Designing a minibinder against homogentisate 1,2-dioxygenase

The target was homogentisate 1,2-dioxygenase from Alphaproteobacteria.

Target sequence: MGQRLGTLVAGICLLAASGNALAQNANCPAGTNNLPPELGTWTARHPLTASASGMHAAPLEIGQAVDAQLQPTPNVRYIVRPEKPGGSVSYGGVMVFTVTRAGTYRVALGSGAWVDVLKDRKAIVSTGHGHGPDCSGIRKMVDFPLAPGRYTLQIAANGEAALPLMVARLP

Starting binder sequence: MPRRPDVTDEDVDEMLKLLSAQYKLVRKQNPGLSPDEALELAIQQFLEAHQAPEGQGSPDDFTAEEAAELFRERQAQ

Co-folded model of the target and the binder:
Amino acid sequence: MGQRLGTLVAGICLLAASGNALAQNANCPAGTNNLPPELGTWTARHPLTASASGMHAAPLEIGQAVDAQLQPTPNVRYIVRPEKPGGSVSYGGVMVFTVTRAGTYRVALGSGAWVDVLKDRKAIVSTGHGHGPDCSGIRKMVDFPLAPGRYTLQIAANGEAALPLMVARLP
Amino acid sequence: MPRRPDVTDEDVDEMLKLLSAQYKLVRKQNPGLSPDEALELAIQQFLEAHQAPEGQGSPDDFTAEEAAELFRERQAQ
């Protein structure tokens, strides 16, 4: 009469069970995001592969937040050299968008990456910049006064290939 | 190190991530440099690529001295 101990279920990676995500702000209550209405879609992100040049620039919809997949900086051919171009161990990219109503437009980013908005191959001067709202996941916001037309968004000097971003019209 | 009023912990973490990547590249490309020489070169190359003038960058910019001190503090942890 032998007892059969037949099943060795290997509990692989039990020590990995305490894998905590990196916390950006430990003081943020669960569910808090402090998003203003014009950025209310910030957490509903769509994938977008940023282009390495203006020739095939990926279209970005105003009011739509994206998880941008950026390119290694050495592979990016900027139309206007960013003032913060980033080194070979950084990431950037090019996107385009269309403005139909004049106003102030905000570029919101999940990092401190550099932002240029171009019209006719010239950089638009921003009217302001700063940190994003506490607990929002937005790290940087840059504001531009834009007339109707087609614009190029250049991102530079990001520390990772992935970057949450959006462009929104301010009320 | 005393923090400028408008620099957050997230700003420091982002800067140190970029600087650490640059430092590792410099060490790999220049194996004959001491750790301090490699850090000095990495900071120089980092600042050349990541200095932002007045537009959207001035609160987030770090000096060479700030970058070095913050890097060494992180390494000591």
């Amino acid at each position: 009469m032998g007892q059969r101990l037949g099943t060795l279920v290997a509990g692989i990676c039990l020590l990995a069970a305490s894998g905590n995500a990196l916390a950006q702000n430990a003081n943020c209550p669960a569910g808090t995001n402090n998003l203003p209405p014009e950025l209310g879609t910030w957490t509903a992100r769509h994938p977008l592969t940023a282009s390495a040049s203006g020739m095939h620039a990926a279209p970005l919809e105003i009011g739509q937040a994206v998880d941008a997949q950026l390119q290694p900086t050495p592979n990016v051919r900027y139309i206007v050299r960013p003032e913060k171009p980033g080194g070979s161990v950084s990431y950037g990219g090019v996107m385009v968008f269309t403005v139909t109503r004049a106003g102030t437009y905000r570029v919101a980013l999940g990092s401190g990456a550099w932002v240029d908005v171009l019209k006719d191959r010239k950089a638009i001067v921003s009217t302001g910049h700063g940190h994003g709202p506490d607990c929002s996941g937005i790290r940087k916001m840059v504001d531009f006064p834009l007339a109707p037309g087609r614009y190029t968004l250049q991102i530079a000097a990001n520390g990772e290939a992935a970057l949450p971003l959006m462009v929104a019209r301010l009320p | 190190m005393p923090r400028r009023p408008d620099v957050t912990d997230e700003d420091v973490d982002e800067m140190l991530k970029l600087l650490s990547a640059q430092y590792k590249l410099v060490r790999k490309q220049n194996p004959g440099l001491s750790p301090d020489e490699a850090l000095e070169l990495a900071i120089q190359q980092f600042l050349e690529a990541h200095q932002a003038p007045e537009g959207q960058g001035s609160p987030d910019d770090f000096t060479a001295e700030e970058a070095a001190e913050l890097f060494r503090e992180r390494q000591a942890q």

Nothing was measured in the laboratory: all structures and effects on binding were a model's predictions.

Trial 1 made the swap H50F in the binder's second helix, where His50 lay against the target's loop residues Lys84, Gly86 and Ala157. The modelled interface was about as good as before, and the starting design stayed. Phe50 traded Lys84 for the target's Gly87 and Ser90, while the binder's Thr8 lost the target's His131, so gains and losses may have cancelled.

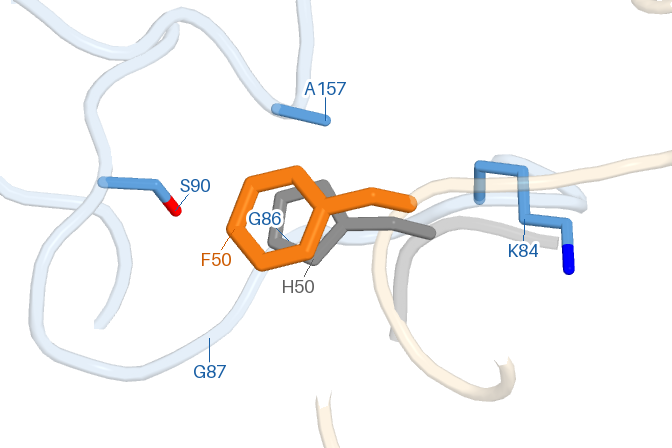
H50F, with the old side chain in gray, the new one in orange, and the target's Lys84, Gly86, Gly87, Ser90 and Ala157 in blue. These views use one predicted model apiece and draw its polar contacts as dashes; the text counts only contacts that most of the models share.

Trial 2 combined that swap with its neighbor, as A49D/H50F. Ala49 had touched the target's Gly86 and shared a backbone hydrogen bond with it. The modelled interface improved, and both swaps were carried forward. Asp49 kept the bond and also reached Gly87, while Phe50 settled against the target's Gly86, Val89, Ser90 and Ala157. Since H50F alone had been neutral, aspartate apparently made the difference, perhaps by seating the ring beside the nonpolar Val89. Whether it would help without phenylalanine was not tested.

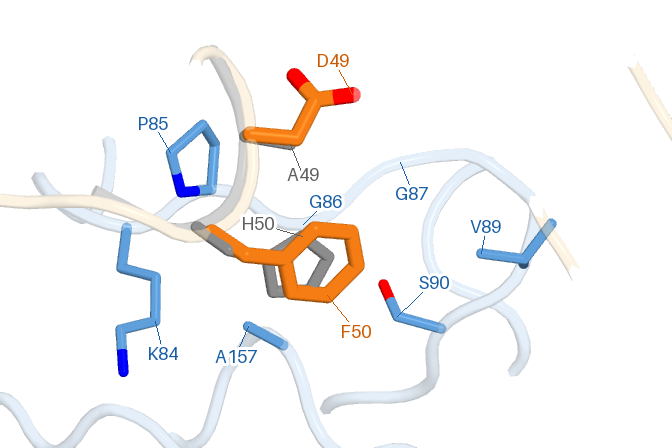
A49D/H50F beside the target's Lys84, Pro85, Gly86, Gly87, Val89, Ser90 and Ala157.

Trial 3 placed P53K/G55A in the binder loop after the second helix. Pro53 only grazed the target's Glu83, and the backbone of Gly55 hydrogen-bonded to the target's His129. The calculation had no clear preference, so neither swap was kept. Lys53 still only grazed Glu83, Ala55 had no lasting contact, and the binder shifted, loosening contacts along its first helix. The contacts did not explain why these losses cost so little.

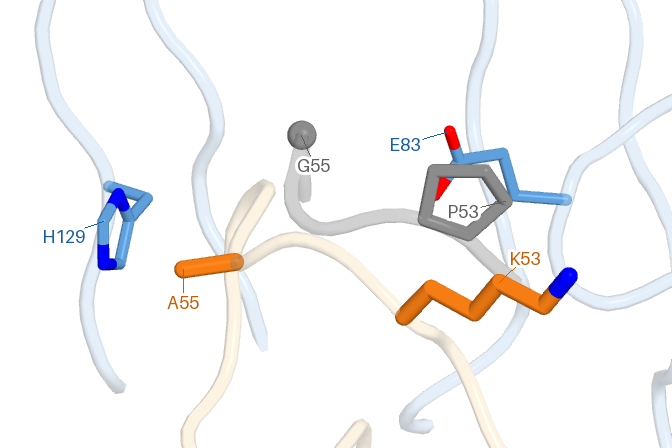
P53K/G55A near the target's Glu83 and His129, with the old binder laid onto the new pose.

Trial 4 tested E48Y in the second helix, where Glu48 brushed the target's Pro85. The calculation strongly disfavored it, and it was dropped. Tyr48 rested against the target's Arg81 and Pro85, but the binder moved and, despite new contacts elsewhere, its Asp49 lost the backbone bond to Gly86. Accommodating the bulky ring probably pulled the helix out of a better position.

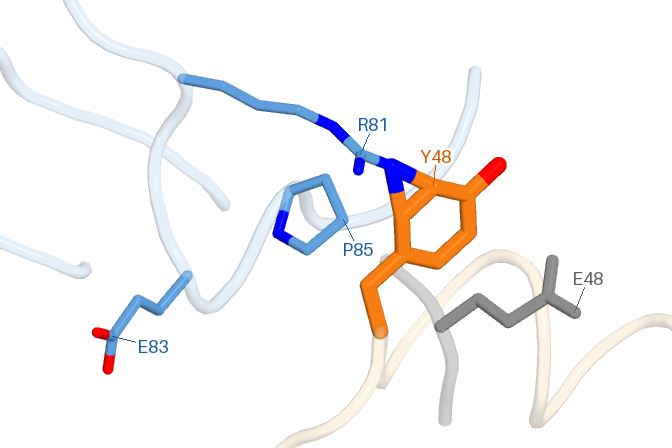
E48Y with the target's Arg81, Glu83 and Pro85.

Trial 5 introduced F50E/Q56S. Phe50 sat among the target's loops, while Gln56, in the binder's loop, lay against the target's strand residues Trp114, Val115, Lys140 and Val142, hydrogen-bonding to Lys140 and the Val115 backbone. The pair was computed to be highly unfavorable and was discarded. The model could no longer place the binder reliably. A charge replacing the ring, or a serine too short for glutamine's bonds, could each have been responsible.

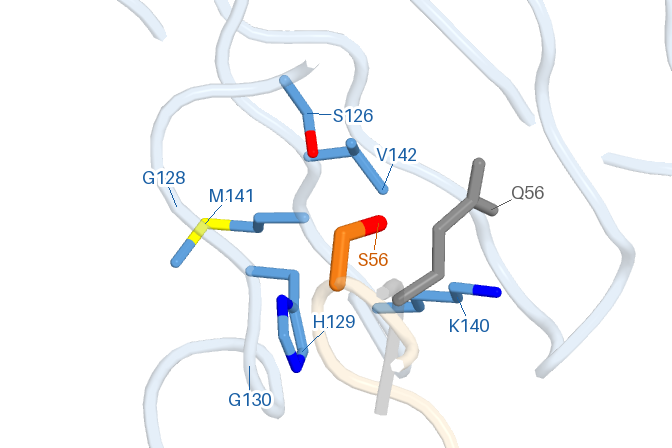
Q56S near the target's His129, Lys140, Met141 and Val142, with the variant laid onto the earlier design's pose.

Trial 6 made the loop swap P59I, at a proline that touched the target's His131. The calculation favored it, and it joined A49D/H50F in the best design so far. Ile59 contacted both Gly130 and His131, the binder's Thr8 regained His131, and the backbone of its Glu10 bonded to the target's Arg139. A larger nonpolar side chain, free of proline's backbone constraint, probably fitted this target loop more closely.

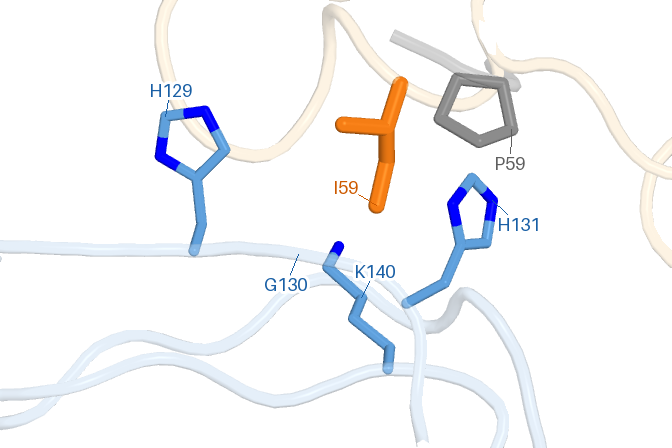
P59I with the target's His129, Gly130, His131 and Lys140.

Trial 7 tried E54P in the same binder loop, where Glu54 had marginal contact with the target's Trp114. The modelled interface deteriorated, so glutamate stayed. Pro54 found no steady partner, and contact with the target's Glu83 passed from the binder's Ala52 to Pro53. Consecutive prolines may have stiffened the loop in a less suitable shape.

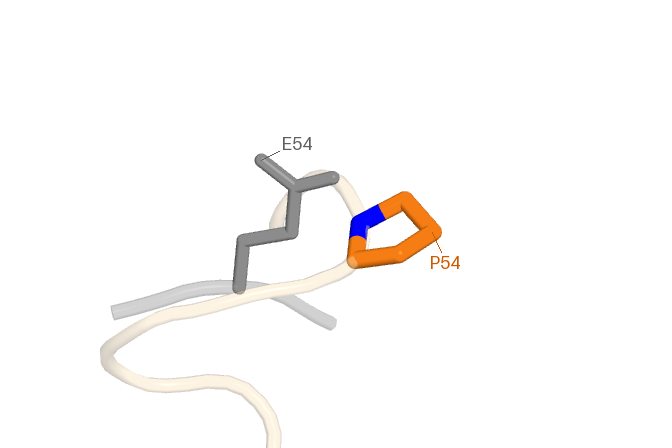
E54P, with no target residue close enough to be drawn.

Trial 8 examined Q56Y. In the best design so far, Gln56 made its hydrogen bonds to the target's Val115 and Lys140 and also touched Trp114, His129 and Val142. Tyrosine was computed to be very unfavorable and was not kept. It held no stable contact, the binder shifted, and its Ile59 came away from the target's Gly130 and His131. The ring was probably unable to fit where the slender glutamine had bonded.

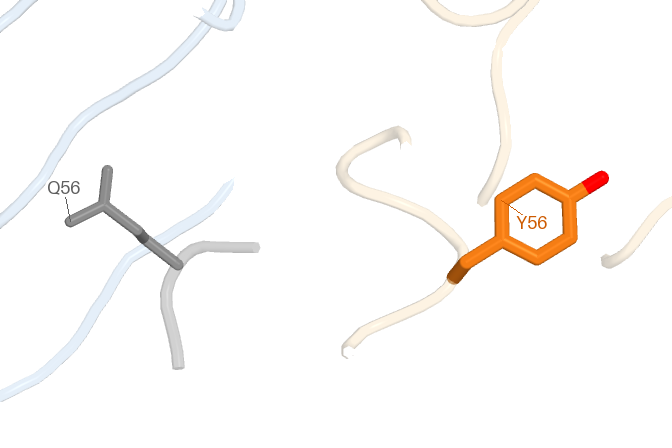
Q56Y, with the old binder laid onto the new pose and no target residue near enough to draw.

Trial 9 replaced the same hydrogen-bonding glutamine with a small nonpolar residue, Q56V. The modelled interface deteriorated sharply, and the swap was set aside. In a shifted pose, Val56 merely skimmed Trp114 and the start of the target chain, and the binder's Gly55 lost its bond to the target's His129. Excess bulk could not explain this result, which pointed instead to the missing amide.

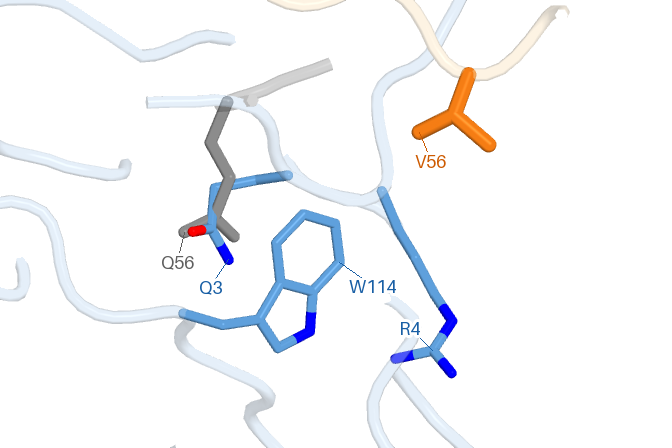
Q56V near the target's Gln3, Arg4 and Trp114, with the old binder laid onto the new pose.

Trial 10 offered the strands around Gln56 a somewhat longer nonpolar side chain, Q56I. It was heavily disfavored by the calculation, and glutamine remained. Ile56 made no persistent contact, the binder moved, and the bond from its Gly55 to the target's His129 again disappeared. Nonpolar surface seemed no substitute for glutamine's reach and hydrogen bonds.

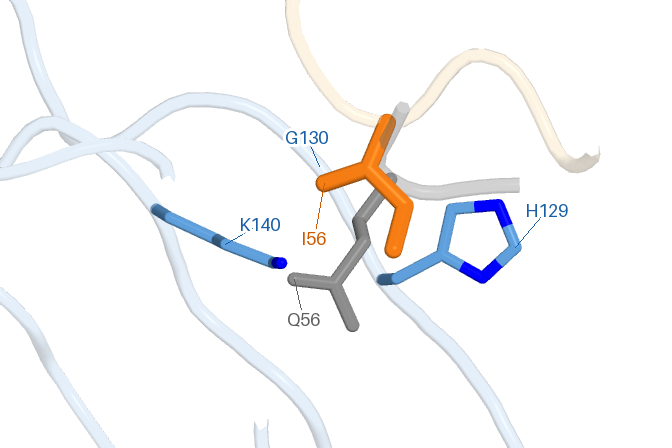
Q56I near the target's His129, Gly130 and Lys140, with the old binder laid onto the new pose.

Trial 11 tested D11F/S58T. Asp11, in the first helix, hydrogen-bonded to the target's His131 and formed a salt bridge with Arg139, whereas Ser58 in the binder's loop scarcely met the target's His129. The calculation strongly disfavored the pair, and both were dropped. No dependable pose emerged. Removing the acid beside Arg139 was the likelier cause, although neither swap was tested alone.

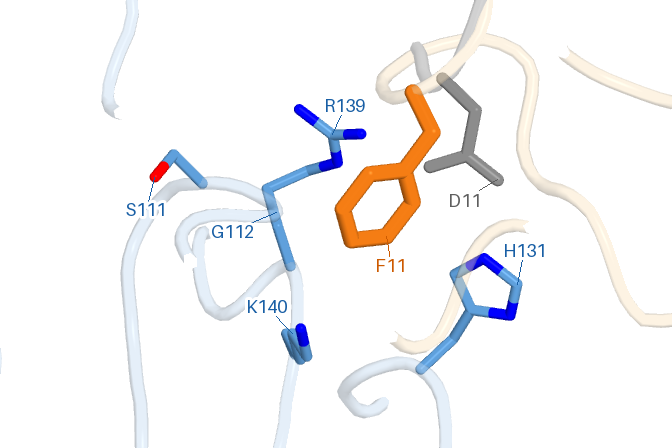
D11F near the target's Ser111, Gly112, His131, Arg139 and Lys140, with the variant laid onto the earlier design's pose.

Trial 12 made the swaps E14D/Q51I. Glu14, in the first helix, touched the target's Ser111, hydrogen-bonded to the Gly112 backbone and formed a salt bridge with Arg139. Gln51, in the binder's loop, lightly brushed the target's Glu83 and Lys84. The combination was computed to be unfavorable and was not adopted. Ile51 stayed peripheral, while Asp14 kept only the salt bridge and the binder shifted. Being a carbon shorter, aspartate probably could not span all of glutamate's partners.

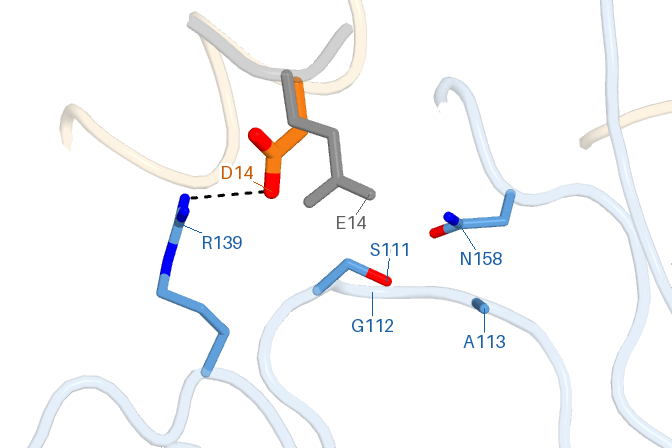
E14D with the target's Ser111, Gly112, Ala113, Arg139 and Asn158.

Trial 13 used E14Q, preserving the length of the side chain that linked the target's Gly112 and Arg139 while removing its charge. The modelled interface deteriorated greatly, and Glu14 was retained. Gln14 still bonded to Gly112, but it lost Ser111 and had only a hydrogen bond to Arg139 in place of the salt bridge. Together with trial 12, this suggested a need for both charge and reach.

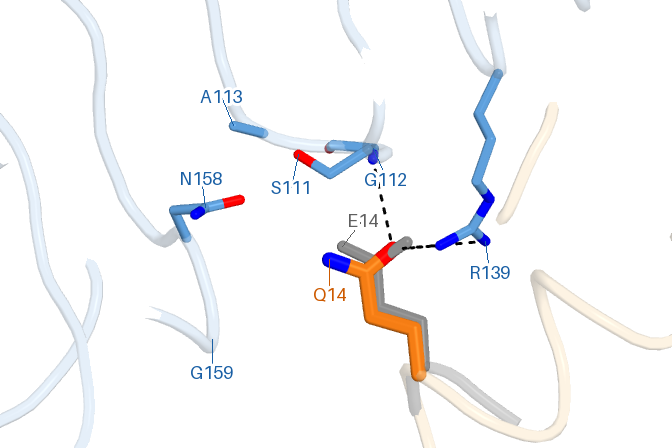
E14Q among the target's Ser111, Gly112, Ala113, Arg139, Asn158 and Gly159.

Trial 14 altered the binder's loop with I59V/D60S. Ile59 lay against the target's Gly130 and His131, and Asp60 formed a salt bridge with the target's Lys84. The pair was disfavored by the calculation and left behind. Val59 kept isoleucine's partners, but Ser60 had none, and the binder's Lys17 no longer rested against the target's Glu160. The lost charge at position 60 was a plausible cause, though the smaller valine may have contributed.

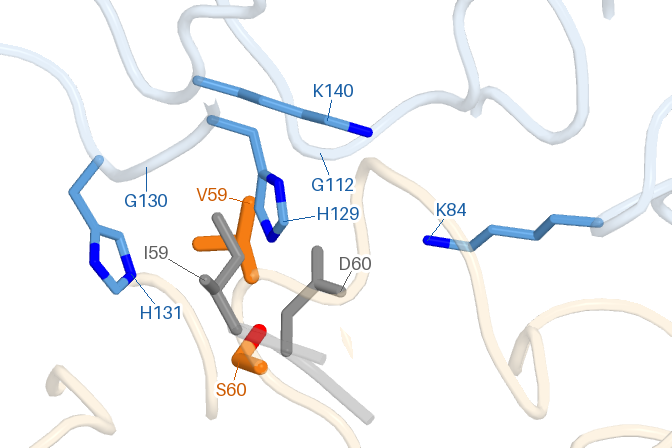
I59V/D60S with the target's Lys84, Gly112, His129, Gly130, His131 and Lys140.

Trial 15 introduced T8Q/Q56F. Thr8, just before the first helix, touched the target's His131, and Gln56 was bonded to the target's Val115 and Lys140. The result was computed to be highly unfavorable, and neither swap was kept. Gln8 hydrogen-bonded to the target's Arg139, but Phe56 found no stable contact and the binder moved. This resembled the single swaps at position 56, so losing that glutamine probably sufficed to explain it.

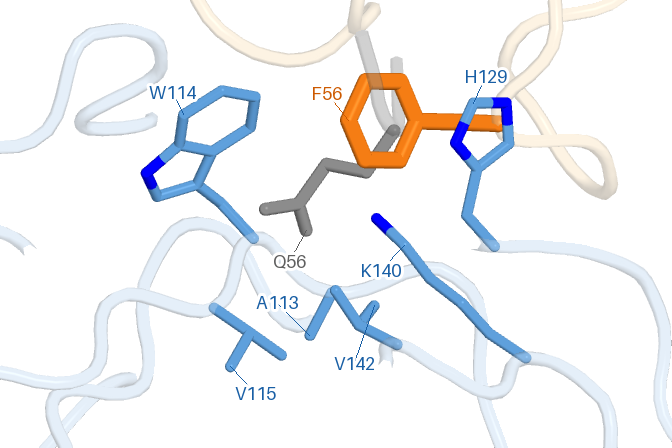
Q56F with the target's Ala113, Trp114, Val115, His129, Lys140 and Val142.

Trial 16 tested Q51I alone, at the glutamine that grazed the target's Glu83 and Lys84. The modelled interface improved, and the swap was kept, which also implicated E14D in trial 12. Ile51 itself still hardly met the target. Instead, the binder's Asp60 gained contact with the target's Trp114 and a salt bridge to Lys140, and Ile59 moved from the target's Gly130 to Gly112, while some other loop contacts lapsed. Isoleucine probably acted indirectly, by adjusting the loop's shape.

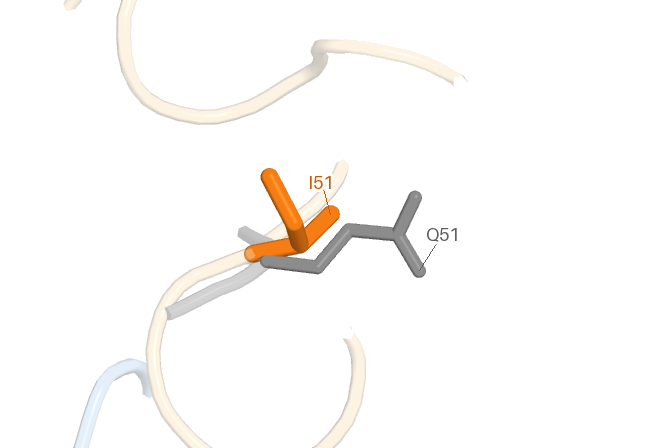
Q51I, with no target residue within drawing distance.

The best design overall carried A49D/H50F/Q51I/P59I, and the calculation favored it over the start by a wide margin, with a confidently predicted interface.

Final binder sequence: MPRRPDVTDEDVDEMLKLLSAQYKLVRKQNPGLSPDEALELAIQQFLEDFIAPEGQGSIDDFTAEEAAELFRERQAQ

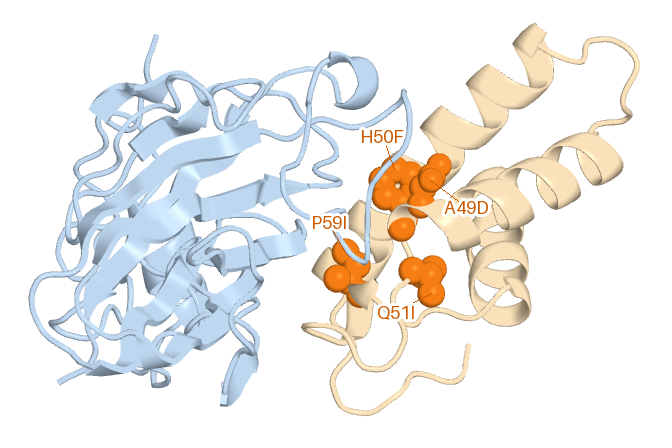
The whole final complex, with the target pale blue, the binder pale orange, and side chains that differ from the start as orange spheres.

The predictions favored a binder that preserved its polar anchors. Position 56 called for glutamine, bonded to the target's Val115 backbone and Lys140 beside Trp114; every variant lacking it was strongly disfavored. Position 14 called for glutamate, apparently long enough to reach the target's Gly112 and charged to pair with Arg139. Acids at binder positions 11 and 60, facing the target's Arg139 and its Lys84 and Lys140 respectively, also seemed valuable, although that evidence came from paired swaps.

Around those anchors, the predictions favored Asp49 together with Phe50 against the target loop from Lys84 to Ser90, and isoleucine at binder positions 51 and 59. They argued against tyrosine at 48, proline at 54, a shorter or uncharged side chain at 14, and aromatic or branched nonpolar residues in place of Gln56.